# Shaping a nanobody against human SPTBN5

Target, from human spectrin beta chain, non-erythrocytic 5 (SPTBN5): TPTMEGSLEFKQHLLPGGRQPSSSSWDSCRGNLQGSSLSLFLDERMAAEKVASIALLDLTGARCERLRGRHGRKHTFSLRLTSGAEILFAAPSEEQAESWWRALGSTAA

Starting nanobody (VHH): EVQVVESGGGLVQPGGSLRLSCAASGFSLSTSGVGMGWYRQAPGNQHERVAIITSGGYTNYPDSVKGRFTISRDNAKNTGYLQMNSLKSEDTAVYYCATRVDYTFSAFWDYWGQGTQVTVSS

Structure prediction before any mutation:
């Protein structure tokens, strides 16, 4: 049973090692948090039919921060992985962003 | 060293076709967990996903290109492809190939190419 699941928008802000991606924009996904792993799926069918996730993020040692009005979205938070990668997320509402932030923060070591 | 290089861009008339290539080096596309995607950016716009293919062969396209674009890969040639048919002026953009080579500890896409220009004009 996932700790948390729901719709998100995401944006690859930094690659591993802190490198800048050649292309970066907001895209939609379904997030699924289980244990210390956050899985991202492109749509409900991908998630429901157990098709491989498009990303499986290890949250061990990660940092999760709430953001304010950045990058063209309102209800945002960031996730910085120990690899140096950084992904920005936007939730459909402030309440959901807060819920994700709490869940991700309690999972990160 | 992991690297991907796009090619096959150019000028094409509306209704035409192009096939873009993404040549991979420093890793094998047949390796478990390796995924590939194509993104595009037109001037003044955000980058847009146009296709992905997972290691298991699952593909996904946004509605703007569904039915017109097909992503594929040829593991023997270590090369991915984007077949673009029925091109429209709105498809004019720089197209980028991206790969994911480290499934468990990486961001969504690990490596990106430098881009190839596609121009659809009368």
């Amino acid at each position: 049973t996932p700790t948390m699941e729901g719709s998100l928008e995401f944006k690859q802000h930094l690659l591993p090692g802190g490198r800048q991606p050649s292309s970066s924009s907001w895209d939609s996904c379904r997030g699924n948090l289980q244990g210390s792993s956050l899985s991202l799926f492109l749509d409900e069918r991908m998630a429901a039919e157990k098709v491989a996730s498009i990303a499986l993020l290890d949250l061990t040692g990660a940092r999760c921060e709430r953001l304010r009005g950045r990058h063209g979205r309102k209800h945002t938070f960031s996730l910085r992985l120990t690899s140096g990668a950084e992904i920005l997320f936007a939730a459909p509402s402030e309440e959901q962003a807060e819920s994700w932030w709490r869940a991700l923060g309690s999972t990160a070591a | 060293e992991v690297q991907v290089v796009e090619s096959g861009g150019g000028l094409v008339q509306p209704g035409g076709s192009l096939r873009l290539s993404c040549a991979a080096s420093g890793f094998s596309l047949s390796t478990s967990g390796v995924g590939m995607g194509w993104y595009r950016q037109a001037p003044g716009n955000q980058h847009e996903r146009v296709a992905i293919i997972t290691s298991g062969g699952y593909t996904n396209y946004p509605d703007s290109v569904k039915g017109r674009f097909t992503i594929s890969r040829d593991n023997a040639k270590n090369t991915g492809y984007l077949q673009m048919n029925s091109l429209k002026s709105e498809d004019t953009a720089v197209y980028y190939c991206a790969t994911r080579v480290d499934y468990t500890f990486s961001a969504f896409w690990d490596y990106w190419g430098q881009g190839t220009q596609v121009t659809v004009s009368s």

The target site combines hydrophobic strand residues, including Phe10, Leu40, Ile54, Leu56 and Ile87, with polar ones such as Gln12, Asp27 and Asp58. Loops supply Pro16, Arg19, Ser22 to Ser25, Leu42 and Ser83, and a helix adds Met46.

All structures and binding effects here are model predictions, not experimental findings. Residues are numbered sequentially along each chain, without an antibody numbering scheme. Every substitution is in the nanobody, and each variant is compared with the incumbent, the best design so far.

## Variant 1

Q: What follows from changing arginine 100 to methionine, phenylalanine 105 to asparagine, alanine 107 to threonine and tryptophan 109 to serine, all in CDR3?

A: The variant scores below the starting design, which remains the incumbent. The loop loses a positive charge and two aromatic side chains, but neither design is placed reliably on the target, so contacts cannot explain the result.

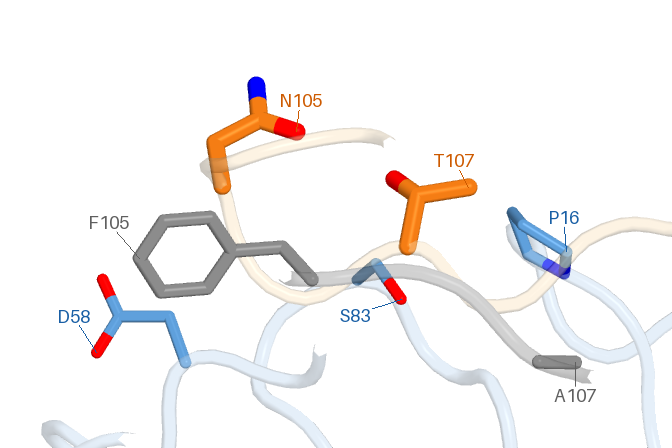
Alanine 107 to threonine and phenylalanine 105 to asparagine near target Pro16, Asp58 and Ser83, with the old binder overlaid on the new pose (old side chains gray, new orange, target blue). The close-ups each come from a single predicted structure, whose polar contacts are dashed; the discussion ignores those that don't recur across predictions.

## Variant 2

Q: What about tyrosine 58 to methionine and asparagine 60 to glutamine in CDR2, with phenylalanine 108 to tryptophan in CDR3?

A: The calculation disfavors this set, and it is dropped. The binding geometry remains uncertain, leaving no structural basis for blaming any one substitution.

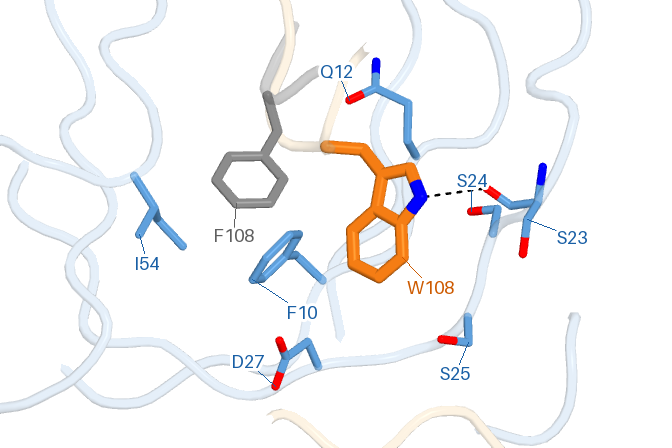
Phenylalanine 108 to tryptophan, with target Phe10, Gln12, Asp27 and Ile54.

## Variant 3

Q: CDR3 changes valine 101 to glycine, tyrosine 103 to threonine, threonine 104 to serine, serine 106 to histidine and phenylalanine 108 to isoleucine. How does it fare?

A: It scores far above the start and becomes the incumbent. A defined pose emerges, with binder Ile108 nestled against target Phe10, Leu40 and Ile87 and its backbone hydrogen-bonded to Gln12. Binder His106 lies against target Asp58 and Ser83, making a backbone hydrogen bond to the latter. Binder Ser104 grazes target Leu56, while positions 101 and 103 make no lasting contact.

A branched aliphatic side chain plausibly suits the hydrophobic strand patch, but the five substitutions share the credit.

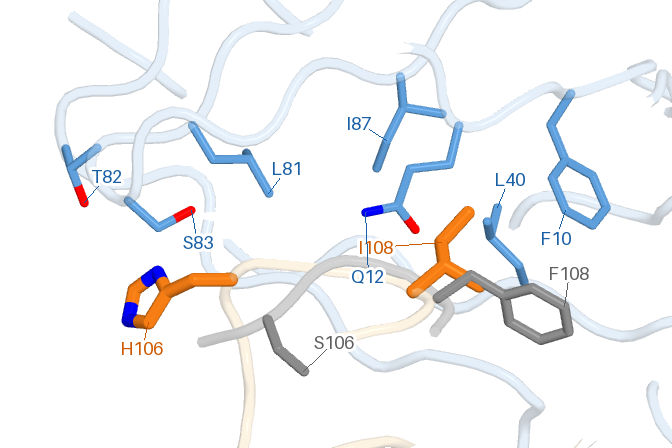
Phenylalanine 108 to isoleucine and serine 106 to histidine, with target Phe10, Gln12, Leu40, Ser83 and Ile87.

## Variant 4

Q: What is the effect of threonine 54 to glycine and tyrosine 58 to asparagine in CDR2, plus alanine 107 to tyrosine in CDR3?

A: The modelled interaction gets much weaker, and the incumbent stays. Beforehand, binder Tyr58 hydrogen-bonds to target Asp43 and rests against Arg45, Met46 and Val51. Binder Thr54 skims target Met46, Ala52 and Ser53, and binder Ala107 meets target Pro16. Afterward, no dependable pose remains. Losing the ring at 58, loosening CDR2 with glycine or crowding Pro16 could each contribute.

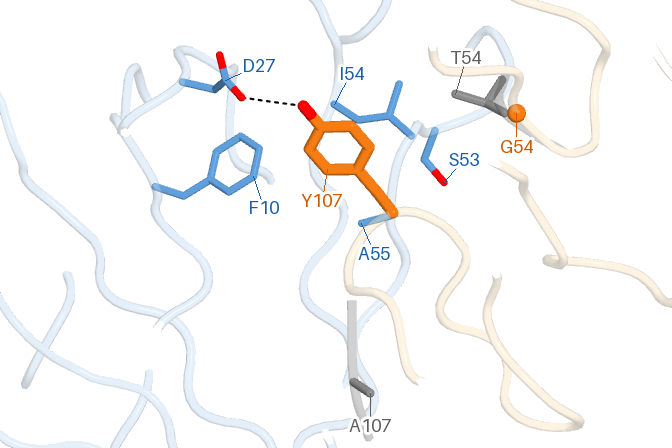
Alanine 107 to tyrosine and threonine 54 to glycine, the old binder overlaid on the new pose, with target Phe10, Asp27 and Ile54.

## Variant 5

Q: How does the design respond to threonine 54 to isoleucine, asparagine 60 to lysine, serine 104 to leucine and alanine 107 to glutamine?

A: It scores far below the incumbent and is discarded. The pose again becomes uncertain. Binder Asn60 had touched target Leu42 and hydrogen-bonded to Asp43, an arrangement the longer lysine may not reproduce. All four side chains grow, including the one facing target Pro16, so crowding is a reasonable guess.

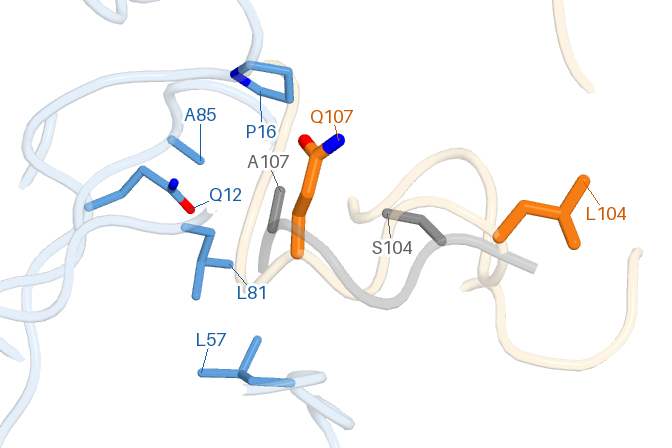
Alanine 107 to glutamine and serine 104 to leucine, with target Gln12, Pro16, Leu57 and Leu81.

## Variant 6

Q: What comes of glycine 35 to serine and methionine 36 to valine in CDR1, alongside threonine 54 to valine and threonine 103 to phenylalanine?

A: The calculation favors the variant, and all four substitutions carry forward. Binder Val54 settles against target Ala52, which threonine only brushed, and binder Arg100 gains contact with target Ala55. Trading a hydroxyl for a methyl may suit the nonpolar Ala52. Positions 35, 36 and 103 have no persistent target contact before or after, though they could influence loop shape.

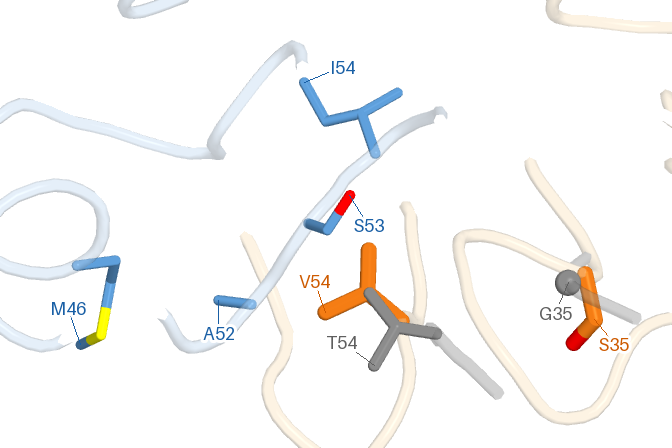
Threonine 54 to valine and glycine 35 to serine, with target Met46, Ala52, Ser53 and Ile54.

## Variant 7

Q: Where do serine 28 to threonine and leucine 29 to phenylalanine in CDR1, with phenylalanine 103 to threonine, leave the design?

A: It scores about level with the incumbent, which is retained. None of these positions engages the target steadily in either design. Shifts elsewhere may cancel out: binder His47 gains a backbone hydrogen bond to target Ser25, for example, while binder Val54 loses target Ala52.

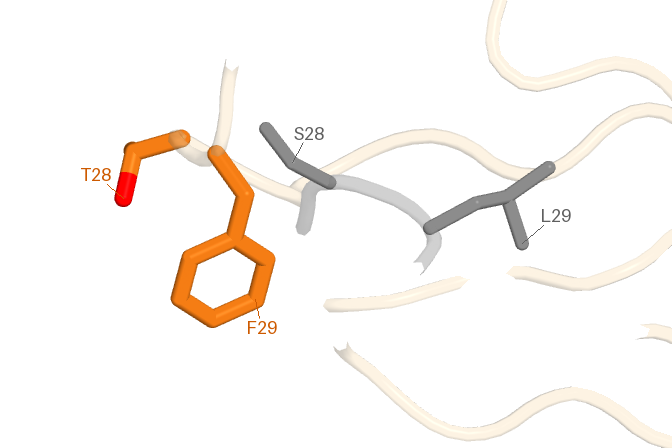
Serine 28 to threonine and leucine 29 to phenylalanine, the old binder overlaid on the new pose, with no target residue close enough to draw.

## Variant 8

Q: What happens with phenylalanine 103 to threonine, serine 104 to threonine and phenylalanine 105 to tyrosine in CDR3?

A: The modelled interaction probably gets weaker, so the incumbent holds. Binder Phe105 had leaned on target Leu56 and formed a backbone-to-backbone hydrogen bond with Asp58. Here Tyr105 maintains neither, and position 104 loses its faint touch on Leu56. This stretch of CDR3 may be slipping off the target strand.

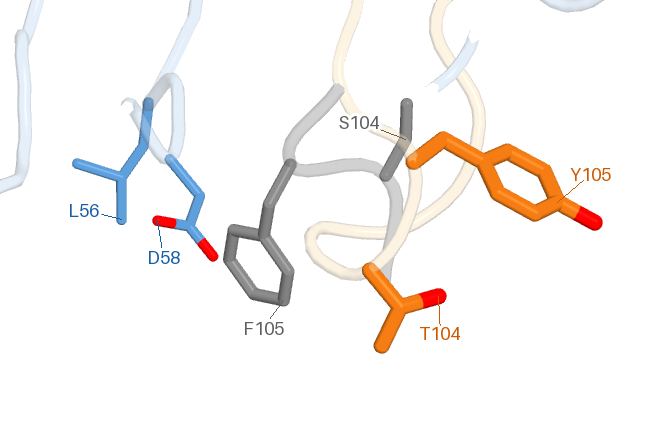
Phenylalanine 105 to tyrosine and serine 104 to threonine, with target Leu56 and Asp58.

## Variant 9

Q: How do phenylalanine 103 to tyrosine and serine 104 to threonine compare with the incumbent?

A: The calculation is essentially indifferent, and neither is adopted. Position 103 still has no stable partner, and Thr104 gives up the glancing contact with target Leu56. That contact therefore seems dispensable.

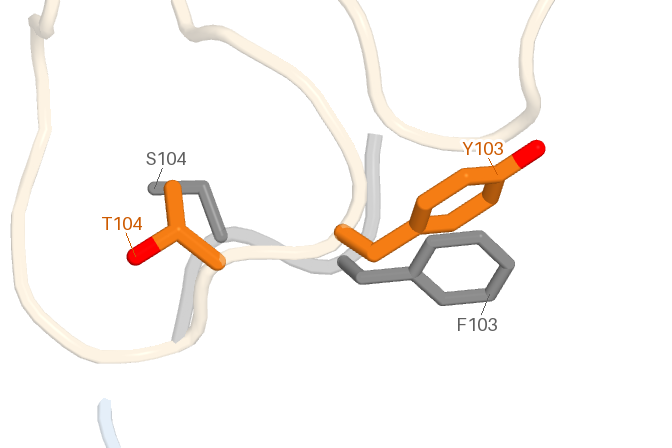
Serine 104 to threonine and phenylalanine 103 to tyrosine, with no target residue near enough to show.

## Variant 10

Q: What results from isoleucine 52 to threonine in CDR2, with phenylalanine 103 to threonine, serine 104 to threonine, phenylalanine 105 to tyrosine and histidine 106 to arginine?

A: The modelled interaction gets stronger, making this the incumbent. Binder Tyr105 spans target Leu56, Leu57 and Asp58 and keeps the backbone pairing with Asp58. Binder Arg106 exchanges target Asp58 for Pro16 while holding Ser83, perhaps helped by its long, flexible side chain. Position 52 still meets target Leu42, positions 103 and 104 have no steady partner, and binder Tyr111 gains target Arg19.

Variant 8 has the same substitutions at 103 to 105, so the difference lies with Thr52, Arg106 or both.

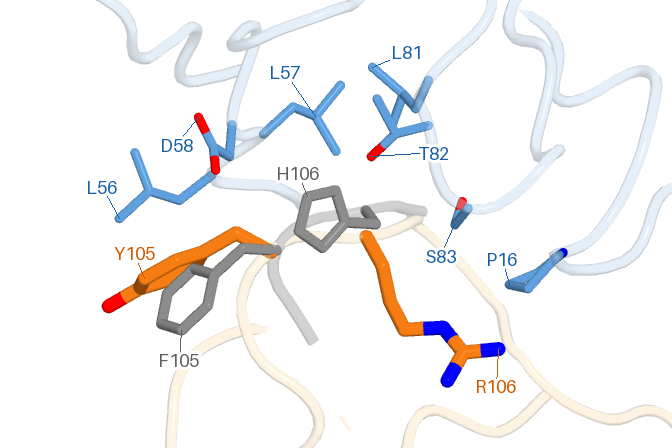
Histidine 106 to arginine and phenylalanine 105 to tyrosine, with target Pro16, Leu56, Leu57, Asp58 and Ser83.

## Variant 11

Q: What do valine 34 to methionine in CDR1, and threonine 52 to isoleucine and serine 55 to arginine in CDR2, do together?

A: The variant scores about the same, and the incumbent stands. Binder Met34 loses valine's contact with target Ile54, while binder Ile52 reaches that residue as well as Leu42, possibly compensating. Position 55 forms no lasting contact either way.

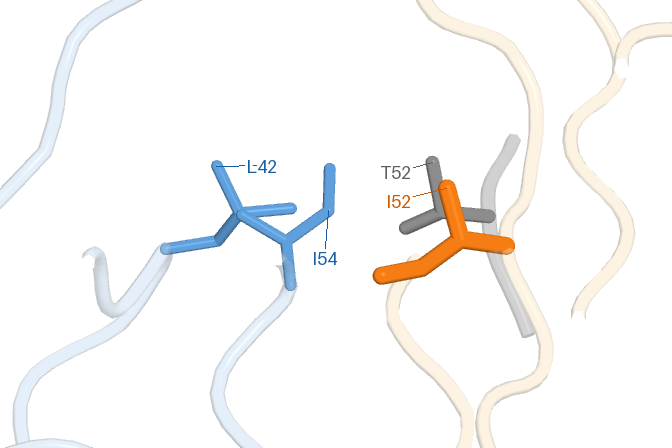
Threonine 52 to isoleucine, with target Leu42 and Ile54.

## Variant 12

Q: What is the outcome of tryptophan 109 to asparagine in CDR3?

A: It is heavily disfavored by the calculation and is not kept. The backbone hydrogen bond to target Gln12 survives, so that contact does not explain the drop. Elsewhere, binder Val34 loses target Ile54, and binder Tyr39 and His47 trade interactions with target Ser23 for Asp27 and Ser25, respectively. The bulky indole may brace CDR3 and so help orient the nanobody.

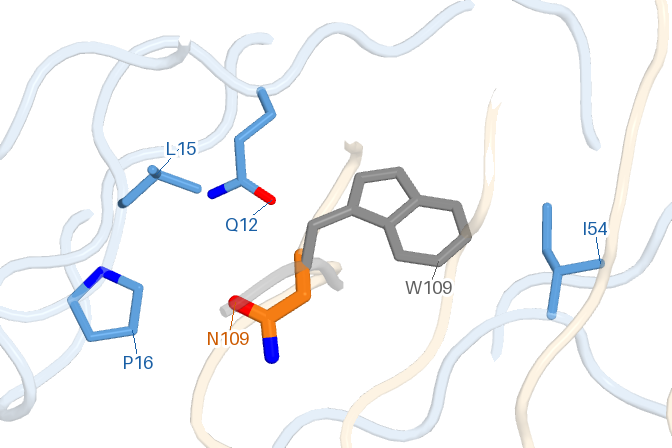
Tryptophan 109 to asparagine, with target Gln12, Leu15, Pro16 and Ile54.

## Variant 13

Q: How does asparagine 60 to tyrosine in CDR2 fare alongside tyrosine 111 to glutamate in CDR3?

A: The pair scores below the incumbent and is set aside. Binder Glu111 forms a salt bridge with target Arg19 in place of tyrosine's packing, and position 60 stays against target Leu42. Binder Arg49 loses its packing against target Asp27, as does binder Tyr58 against target Met46. The charge pair may not repay the lost ring, or Tyr60 may displace its neighbors.

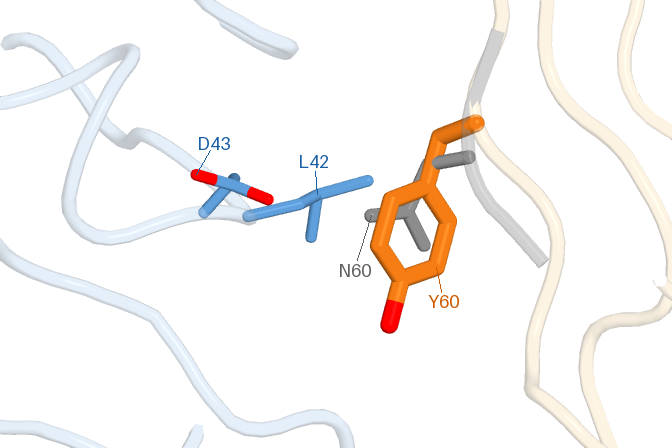
Asparagine 60 to tyrosine, with target Leu42 and Asp43.

## Variant 14

Q: What about valine 34 to methionine, threonine 52 to isoleucine and tyrosine 105 to phenylalanine?

A: The modelled interaction gets slightly weaker, leaving the incumbent in place. Binder Phe105 retains target Leu56 and Asp58 but loses Leu57. Binder Met34 again lets go of target Ile54, and binder Ile52 moves to it from Leu42. Comparison with variant 11 suggests a small preference for Tyr105 in this setting, although that variant also differs at 55.

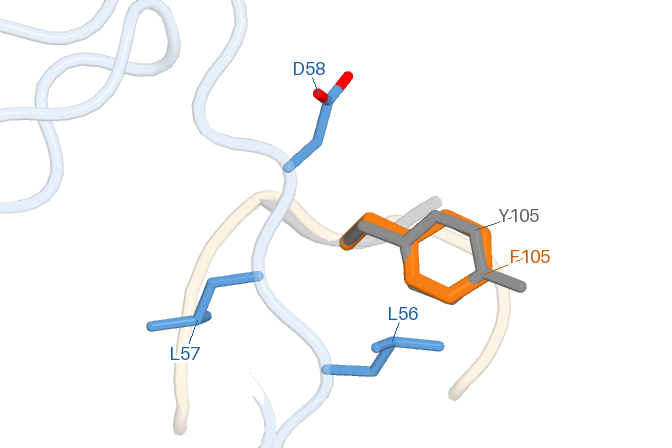
Tyrosine 105 to phenylalanine, with target Leu56, Leu57 and Asp58.

## What the target wants

Variant 10 is the overall best, scoring far above the start with a confidently predicted interface.

Final sequence: EVQVVESGGGLVQPGGSLRLSCAASGFSLSTSGVSVGWYRQAPGNQHERVATIVSGGYTNYPDSVKGRFTISRDNAKNTGYLQMNSLKSEDTAVYYCATRGDTTYRAIWDYWGQGTQVTVSS

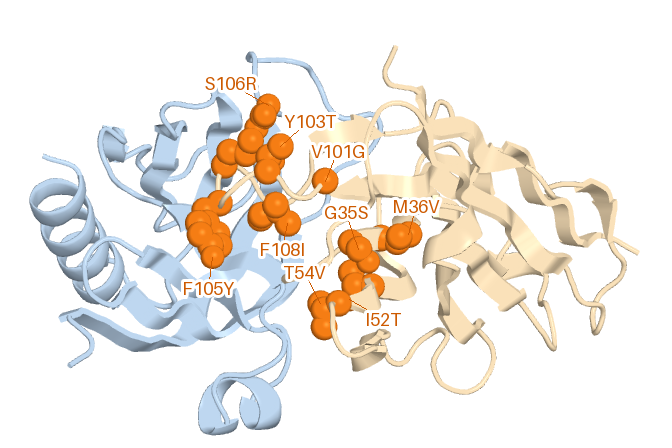
The final complex, with the target pale blue, the binder pale orange and side chains that differ from the start as orange spheres.

The predictions favor a CDR3 anchored by backbone hydrogen bonds, from binder 105 to target Asp58, 106 to Ser83, 108 and 109 to Gln12, and 110 to Arg19. The favored side chains are an aromatic at 105, arginine at 106, small alanine at 107 and branched, hydrophobic isoleucine at 108 against target Phe10 and Ile87, followed by Trp109 and Tyr111. Only Trp109 is tested alone.

Outside CDR3, the preferred design sets binder Val54 and aromatic Tyr58 against target Ala52, and compact Thr52 and Asn60 against target Leu42. Framework residues Tyr39, His47, Tyr96 and Trp112 line the target's serine-rich loop, and binder Arg49 forms a salt bridge with target Asp27, though no variant alters these framework positions.

The calculations tolerate some variety at binder 103 and 104. They argue against replacing Trp109 with a small polar residue and, less directly, against enlarging 60 or 107, removing the ring at 58, or giving up Tyr111 for a salt bridge.